An arginine sits among aspartates and a glutamate in the loops that this antibody Fv addresses on NirD, the small subunit of nitrite reductase from Aliikangiella coralliicola. Every structure and outcome here is computed, with each design judged at its modelled interface, and nothing is measured.

Target: MPSENLWTDICDIQDIPPNTGVCAQLNNQQIAIFYLHPEKKLKSIDNFDPIAKASVLSRGIVAEIDGKRVVASPLYKQHFCLDSGRCLQDDEIQVATYQVRMKDNKVQALVIEEEQ

Starting Fv: VH: QVQLVQSGAEVKKTGSSVKVSCKASGYTFNNLIIHWVRQAPGQALEWMGHFDIFEDTTKYNDKFKGRVTLTVDRSMSTAYMELSSLRSEDTAMYYCKTGFGLDAYWGQGTMVTVSS VL: DIVMTQSPDSLAVSLGERATINCKSSQSILLPGLDKYSLTWYQQKPGQPPKLLIYWASYRQSGVPDRFSGSGSGTDFTLTISSLQAEDVAVYYCQNERNGVLTFGQGTKVEIK

The predicted pose of the binder on its target:
């Protein structure tokens, strides 16, 4: 099974206000992309909050807790680490992370095609 | 779907060591926490320790401290549990497990039989 | 360290009747900053790894029959099987997770009477 990695354009970087998130469709998955300041880094996780059972994480509040950059779910306030996808309150709960980058003023996400 | 596949059954003599492998697939290996849990025949589940692959840290159940060593091979997406100075009471099914989303994923188990 | 204590150690229940399994923690297992408890229920059949039934004390996992329910708060928790079926014969474990440490109850064997 060949794996082909494709960087897909999502939006202009100017479309993401500092320390906020946007949602985007990536194949059959809705992802959340955050533009962290002051470090000017992009991070991405699933938009689906498995605890709340709703695609809401892009609307969450970005924060820092114990040296980790996190997003607080808007519905139940649990924190997901933007680097690991792990729920800080229960590390047996995780969401997927995605590779994202900035290139030529575009936000891009990496698509990895894998056999299920 | 996260999948954990463990190495085959082992028969060992008292005083020797055993090393059980757990190959993970279906999610980014470096974001996982891999727990090791054993179960002697007819007995309860017993937590041995974990390897937090993202933080590159370990925790051990004090009962096993000094005899259990947890390692990973990131290039092979494989976690290892080594139990030294084997005793007959170490005869058990050994499981690796991890969480993702709201699910718990368990390996199929590795039977380790320790005889004199 | 948190100790998880189940009762009874075994119980026999007639088909179609209610089975009740209790789990008690030695201290509060409330998740920090949430109104939820770190209490998982597993079902284990011979020769198989445990299967997750209930997480956070009362949330049924996808694909788990409605006859399974979890309840409780503080330190006292209950797994209920409202109408026992033959396929429910198993050992049931409660589990707590705290700071990456897993603690299991000793298990409760459920049999058909």

Numbering is sequential along each chain. Antibody residues are marked heavy or light, and all others, including that arginine, Arg86, belong to the target.

## Mutant 1: heavy 102

Heavy p.Leu102Tyr replaces a CDR-H3 leucine that rests against Pro50, Ile51 and Ile93. Predicted affinity falls sharply, and the starting design is kept. No reliable complex emerges, perhaps because this hydrophobic patch cannot accommodate a larger ring with a polar tip.

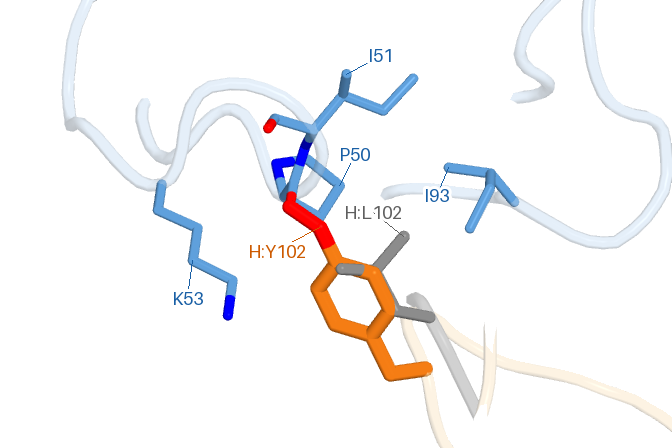
Heavy p.Leu102Tyr near Pro50, Ile51, Lys53 and Ile93, with the old side chain gray, the new one orange and target residues blue. Here and below, any dashes link polar atoms that lie close in one sampled model; the discussion ignores those that don't recur across predictions.

## Mutant 2: light 32

Light p.Pro32Ala changes a CDR-L1 proline that only grazes Gln89. The substitution is predicted to be neutral and is not adopted. Alanine makes the same faint contact, so the proline ring appears to contribute little.

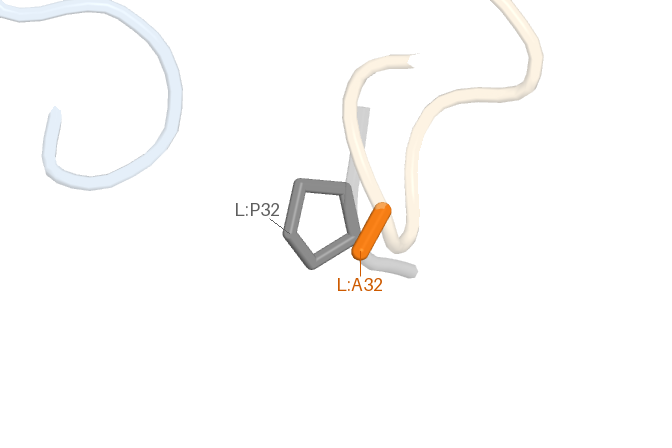
Light p.Pro32Ala, with no target residue close enough to draw.

## Mutant 3: heavy 100

In CDR-H3, heavy p.Phe100Ile removes a ring lying against Gln94, Val95 and Ala96. The mutant scores far below the starting design. It has no dependable docked position to inspect, but hydrophobicity alone seems insufficient, and branching next to the backbone may fit poorly.

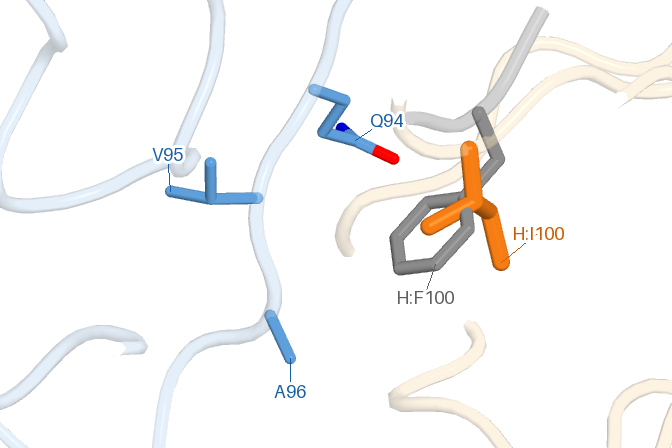
Heavy p.Phe100Ile beside Gln94, Val95 and Ala96.

## Mutant 4: light 56

Light p.Trp56Ile replaces a CDR-L2 tryptophan that contacts Ile51 and Ile93 and hydrogen-bonds to Asp90. The result is a poorer predicted binder. Isoleucine keeps only Ile93, which heavy Leu102 now loses. Light Tyr59 gains packing with Ile51 and Lys53 and a hydrogen bond to the Ile51 backbone, apparently without making up for the disturbed hydrophobic cluster.

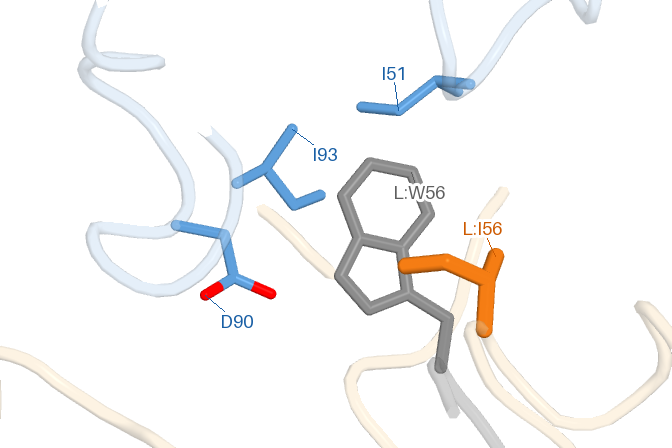
Light p.Trp56Ile with Ile51, Asp90 and Ile93.

## Mutant 5: heavy 100

Heavy p.Phe100Gln puts a flexible amide in place of the ring on Gln94, Val95 and Ala96. Predicted affinity falls. Glutamine just brushes Gln94 and Ala96, while heavy Tyr27 picks up packing with Val95. The neutral amide probably offers little in return for the ring's lost surface.

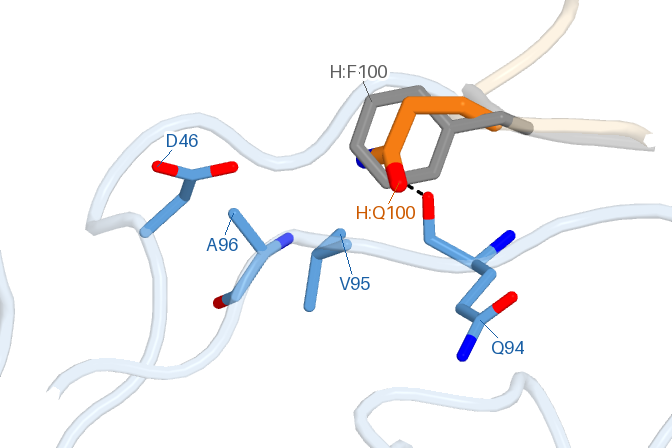
Heavy p.Phe100Gln with Asp46, Gln94, Val95 and Ala96.

## Mutant 6: heavy 100

Heavy p.Phe100Asp swaps the same ring, again on Gln94 through Ala96, for a short acid. This is predicted to be strongly deleterious. The placement of the antibody becomes uncertain, plausibly because packing is lost and negative charge is added near an already acidic surface.

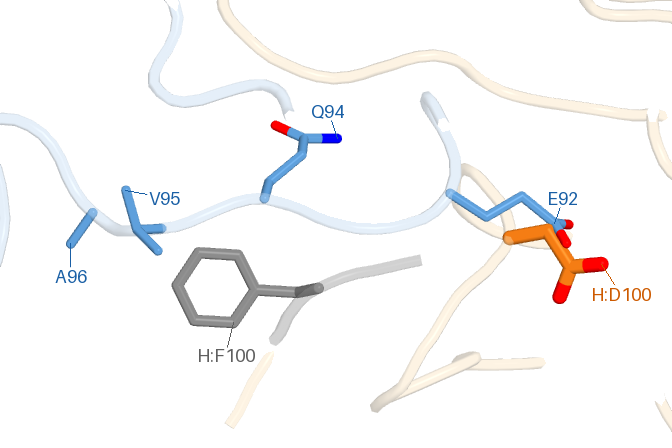
Heavy p.Phe100Asp laid onto the earlier design's pose, with Glu92, Gln94, Val95 and Ala96.

## Mutant 7: heavy 32

Heavy p.Leu32Glu alters a CDR-H1 leucine in slight contact with Arg86 and Gln94. The mutant is a much poorer predicted binder, and no trustworthy complex forms. The leucine's sparse contacts do not explain so large a loss, though it may support the loop's shape in a way that glutamate cannot.

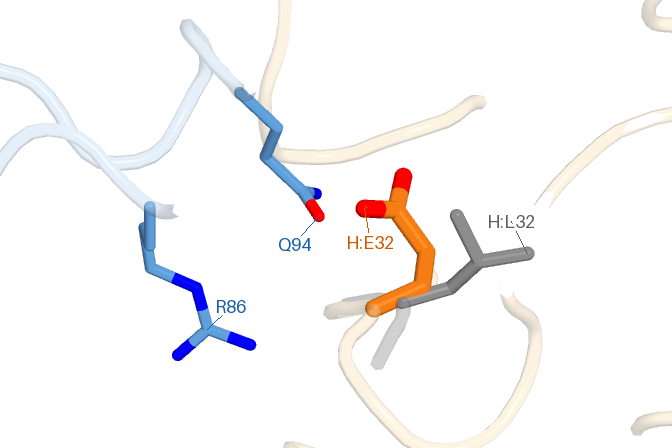
Heavy p.Leu32Glu laid onto the earlier design's pose, near Arg86 and Gln94.

## Mutant 8: heavy 102 and light 100

Heavy p.Leu102Tyr is paired with light p.Gly100Lys. The leucine lies on Pro50, Ile51 and Ile93, and the CDR-L3 glycine skims Asp91. Together they score below the starting design, which remains the best design so far.

The antibody docks differently. Heavy Tyr102 hydrogen-bonds to Asp46, and light Lys100 packs and forms a salt bridge with Asp91 but comes close to the like-charged Arg86. These gains may not repay leaving the hydrophobic patch, although the changed pose makes the lysine's own effect hard to judge.

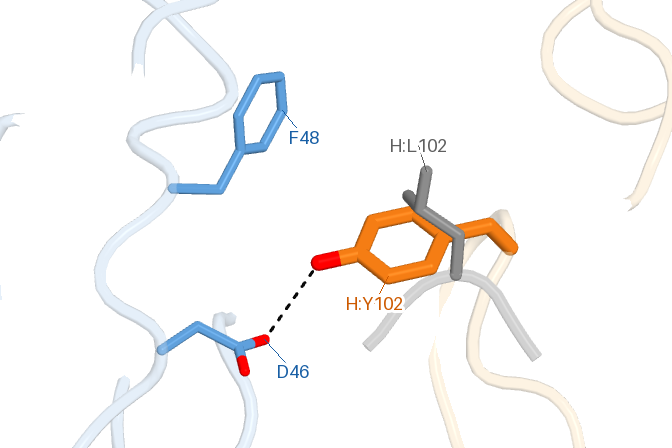
Heavy p.Leu102Tyr near Asp46 and Phe48, with the old binder laid onto the new pose.

## Mutant 9: heavy 27 and heavy 100

Heavy p.Tyr27Leu and heavy p.Phe100Lys remove two aromatic rings. The CDR-H1 tyrosine hydrogen-bonds to the Val95 backbone and contacts Ala96, while the phenylalanine covers Gln94 through Ala96. Predicted affinity rises, and this mutant becomes the best design so far.

The contacts do not account for the gain. Heavy Leu27 makes no consistent contact, heavy Lys100 only grazes Gln94 and Ala96, and light Glu97 now lies near the like-charged Glu92. A positive charge may suit the acidic site at a distance, which would fit the poorer results with isoleucine, glutamine and aspartate. Neither substitution is tested alone, however, so the credit belongs to the pair.

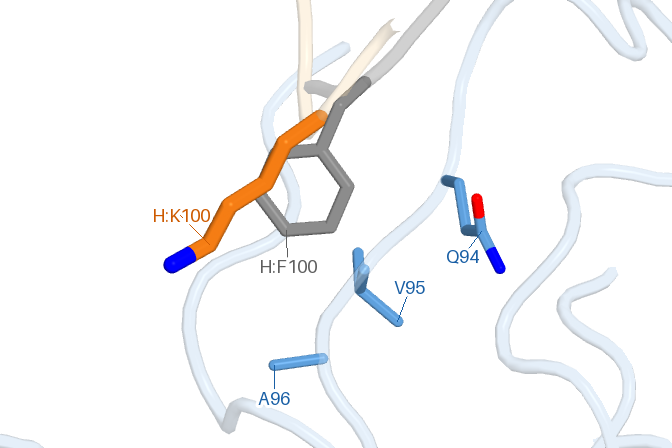
Heavy p.Phe100Lys beside Gln94, Val95 and Ala96.

## Mutant 10: heavy 102

On this new background, heavy p.Leu102His replaces a leucine that contacts Pro50 and Ile93. The substitution is predicted to be deleterious. Histidine holds Ile93 but loses Pro50. As with tyrosine, a flat, partly polar ring seems to match this patch less well than an aliphatic side chain.

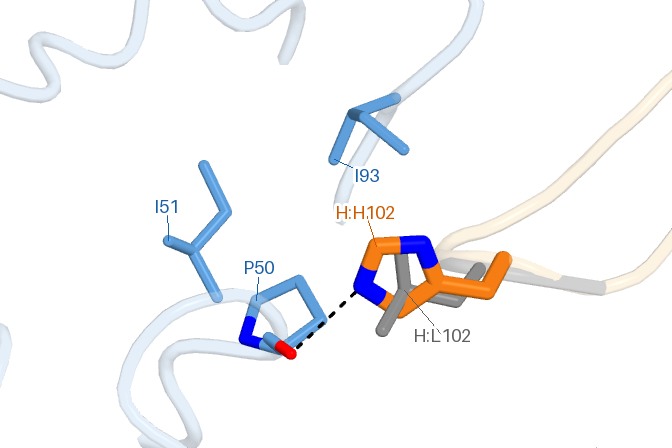
Heavy p.Leu102His with Pro50, Ile51 and Ile93.

## Mutant 11: heavy 52 and heavy 54

Heavy p.Asp52Glu and heavy p.Phe54Tyr are conservative changes in CDR-H2, where the aspartate forms a salt bridge with Arg86 and the phenylalanine lies against Asp83 and Ser84. The mutant scores below the best design so far.

Both interactions survive, and heavy Glu52 also packs against Arg86, but light Leu34 loses Gln78. The longer side chains may nudge the antibody out of position, though their separate effects are unknown.

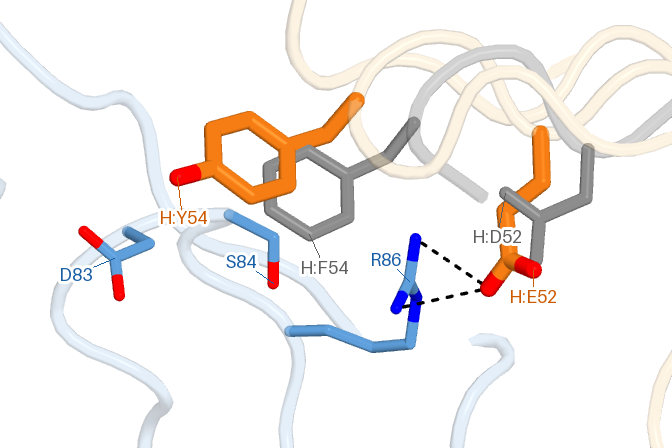
Heavy p.Asp52Glu and heavy p.Phe54Tyr with Asp83, Ser84 and Arg86.

## Mutant 12: heavy 52

Heavy p.Asp52Thr removes the carboxylate that pairs with Arg86. Predicted affinity falls steeply, and the model gives no convincing complex. Neutral threonine cannot form the salt bridge, which suggests that this charge pair anchors the interface.

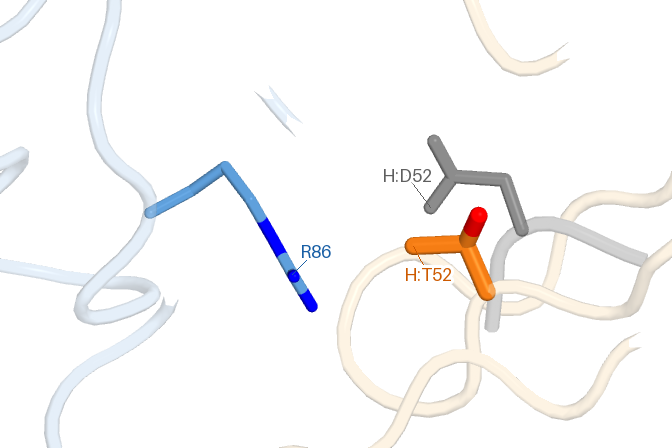
Heavy p.Asp52Thr next to Arg86.

## Mutant 13: light 100

Light p.Gly100Ser adds a small polar side chain where glycine skims Asp91. It yields a better predicted binder and is carried forward.

The serine hydrogen-bonds to Glu92, heavy His35 now packs against that glutamate, and light Glu97 no longer crowds the like-charged Asp91. These changes seem to outweigh the loss of the contact between heavy Leu102 and Pro50 and of the hydrogen bond from light Trp56 to Asp90. A small neutral donor can engage the acidic loop without bringing positive charge near Arg86.

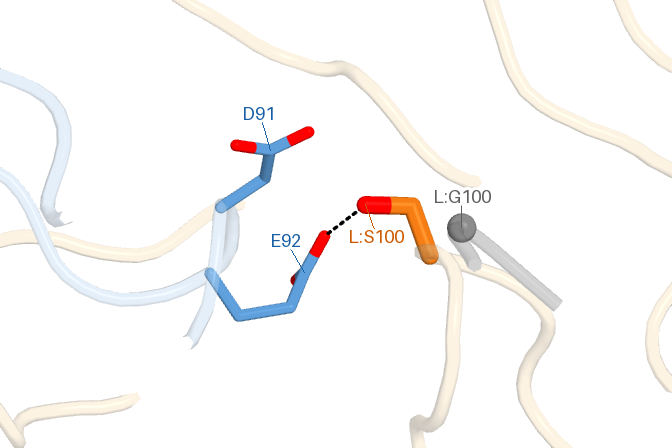
Light p.Gly100Ser with Asp91 and Glu92.

## Mutant 14: light 56

Light p.Trp56Leu replaces a tryptophan that now contacts Ile51 and Ile93 without bonding to Asp90. The substitution is predicted to be beneficial and is kept.

Leucine touches both isoleucines only lightly, but heavy Leu102 regains Pro50, light Leu34 reaches Lys77 and light Glu97 packs against Asp90. Heavy Asn31 loses a backbone hydrogen bond to Gln94. The smaller residue may let its neighbours settle closer. The earlier loss with isoleucine could reflect its different branching, or a background in which tryptophan still had a hydrogen bond to give up.

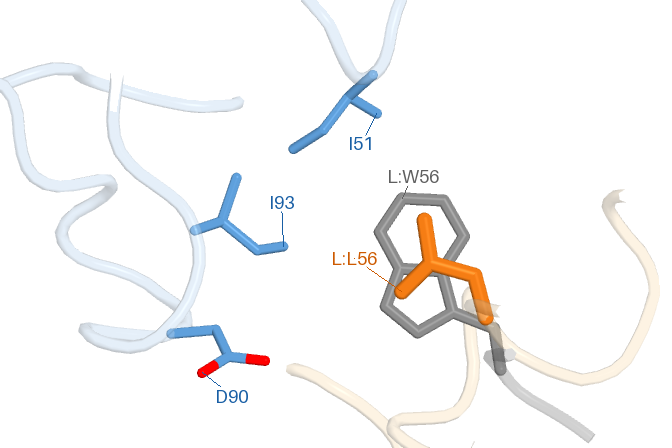
Light p.Trp56Leu with Ile51, Asp90 and Ile93.

## The resulting design

The best design overall carries heavy p.Tyr27Leu, heavy p.Phe100Lys, light p.Gly100Ser and light p.Trp56Leu. It is a far better predicted binder than the start, and its interface is modelled with confidence.

Final Fv: VH: QVQLVQSGAEVKKTGSSVKVSCKASGLTFNNLIIHWVRQAPGQALEWMGHFDIFEDTTKYNDKFKGRVTLTVDRSMSTAYMELSSLRSEDTAMYYCKTGKGLDAYWGQGTMVTVSS VL: DIVMTQSPDSLAVSLGERATINCKSSQSILLPGLDKYSLTWYQQKPGQPPKLLIYLASYRQSGVPDRFSGSGSGTDFTLTISSLQAEDVAVYYCQNERNSVLTFGQGTKVEIK

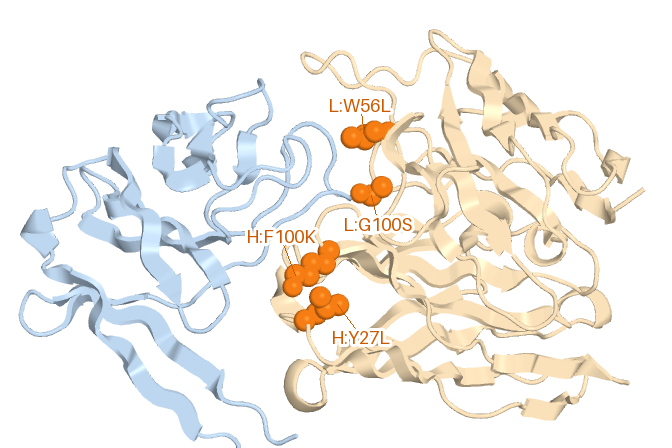
The whole final complex, with the target pale blue, the binder pale orange and side chains that differ from the start as orange spheres.

## What the predictions favor

At Arg86, the predictions favor a short acid, heavy Asp52, with heavy Ile33 packed alongside and heavy Phe54 on Asp83 and Ser84. Glu92 is served by a positive charge, heavy Lys97, and hydrogen bonds from heavy His35 and light Ser100. The Pro50, Ile51 and Ile93 patch prefers leucine at heavy 102 and, in the final background, at light 56. Heavy Gly101 holds Gln94 backbone to backbone, and the adjacent heavy 100 does best as lysine in combination with heavy Leu27.

The models argue against polar rings at heavy 102, acids at heavy 32 or 100, and isoleucine or glutamine at heavy 100. On the starting background, they also disfavor isoleucine at light 56. In CDR-H2, avoid lengthening heavy 52 and 54 together, and keep the charge that faces Arg86.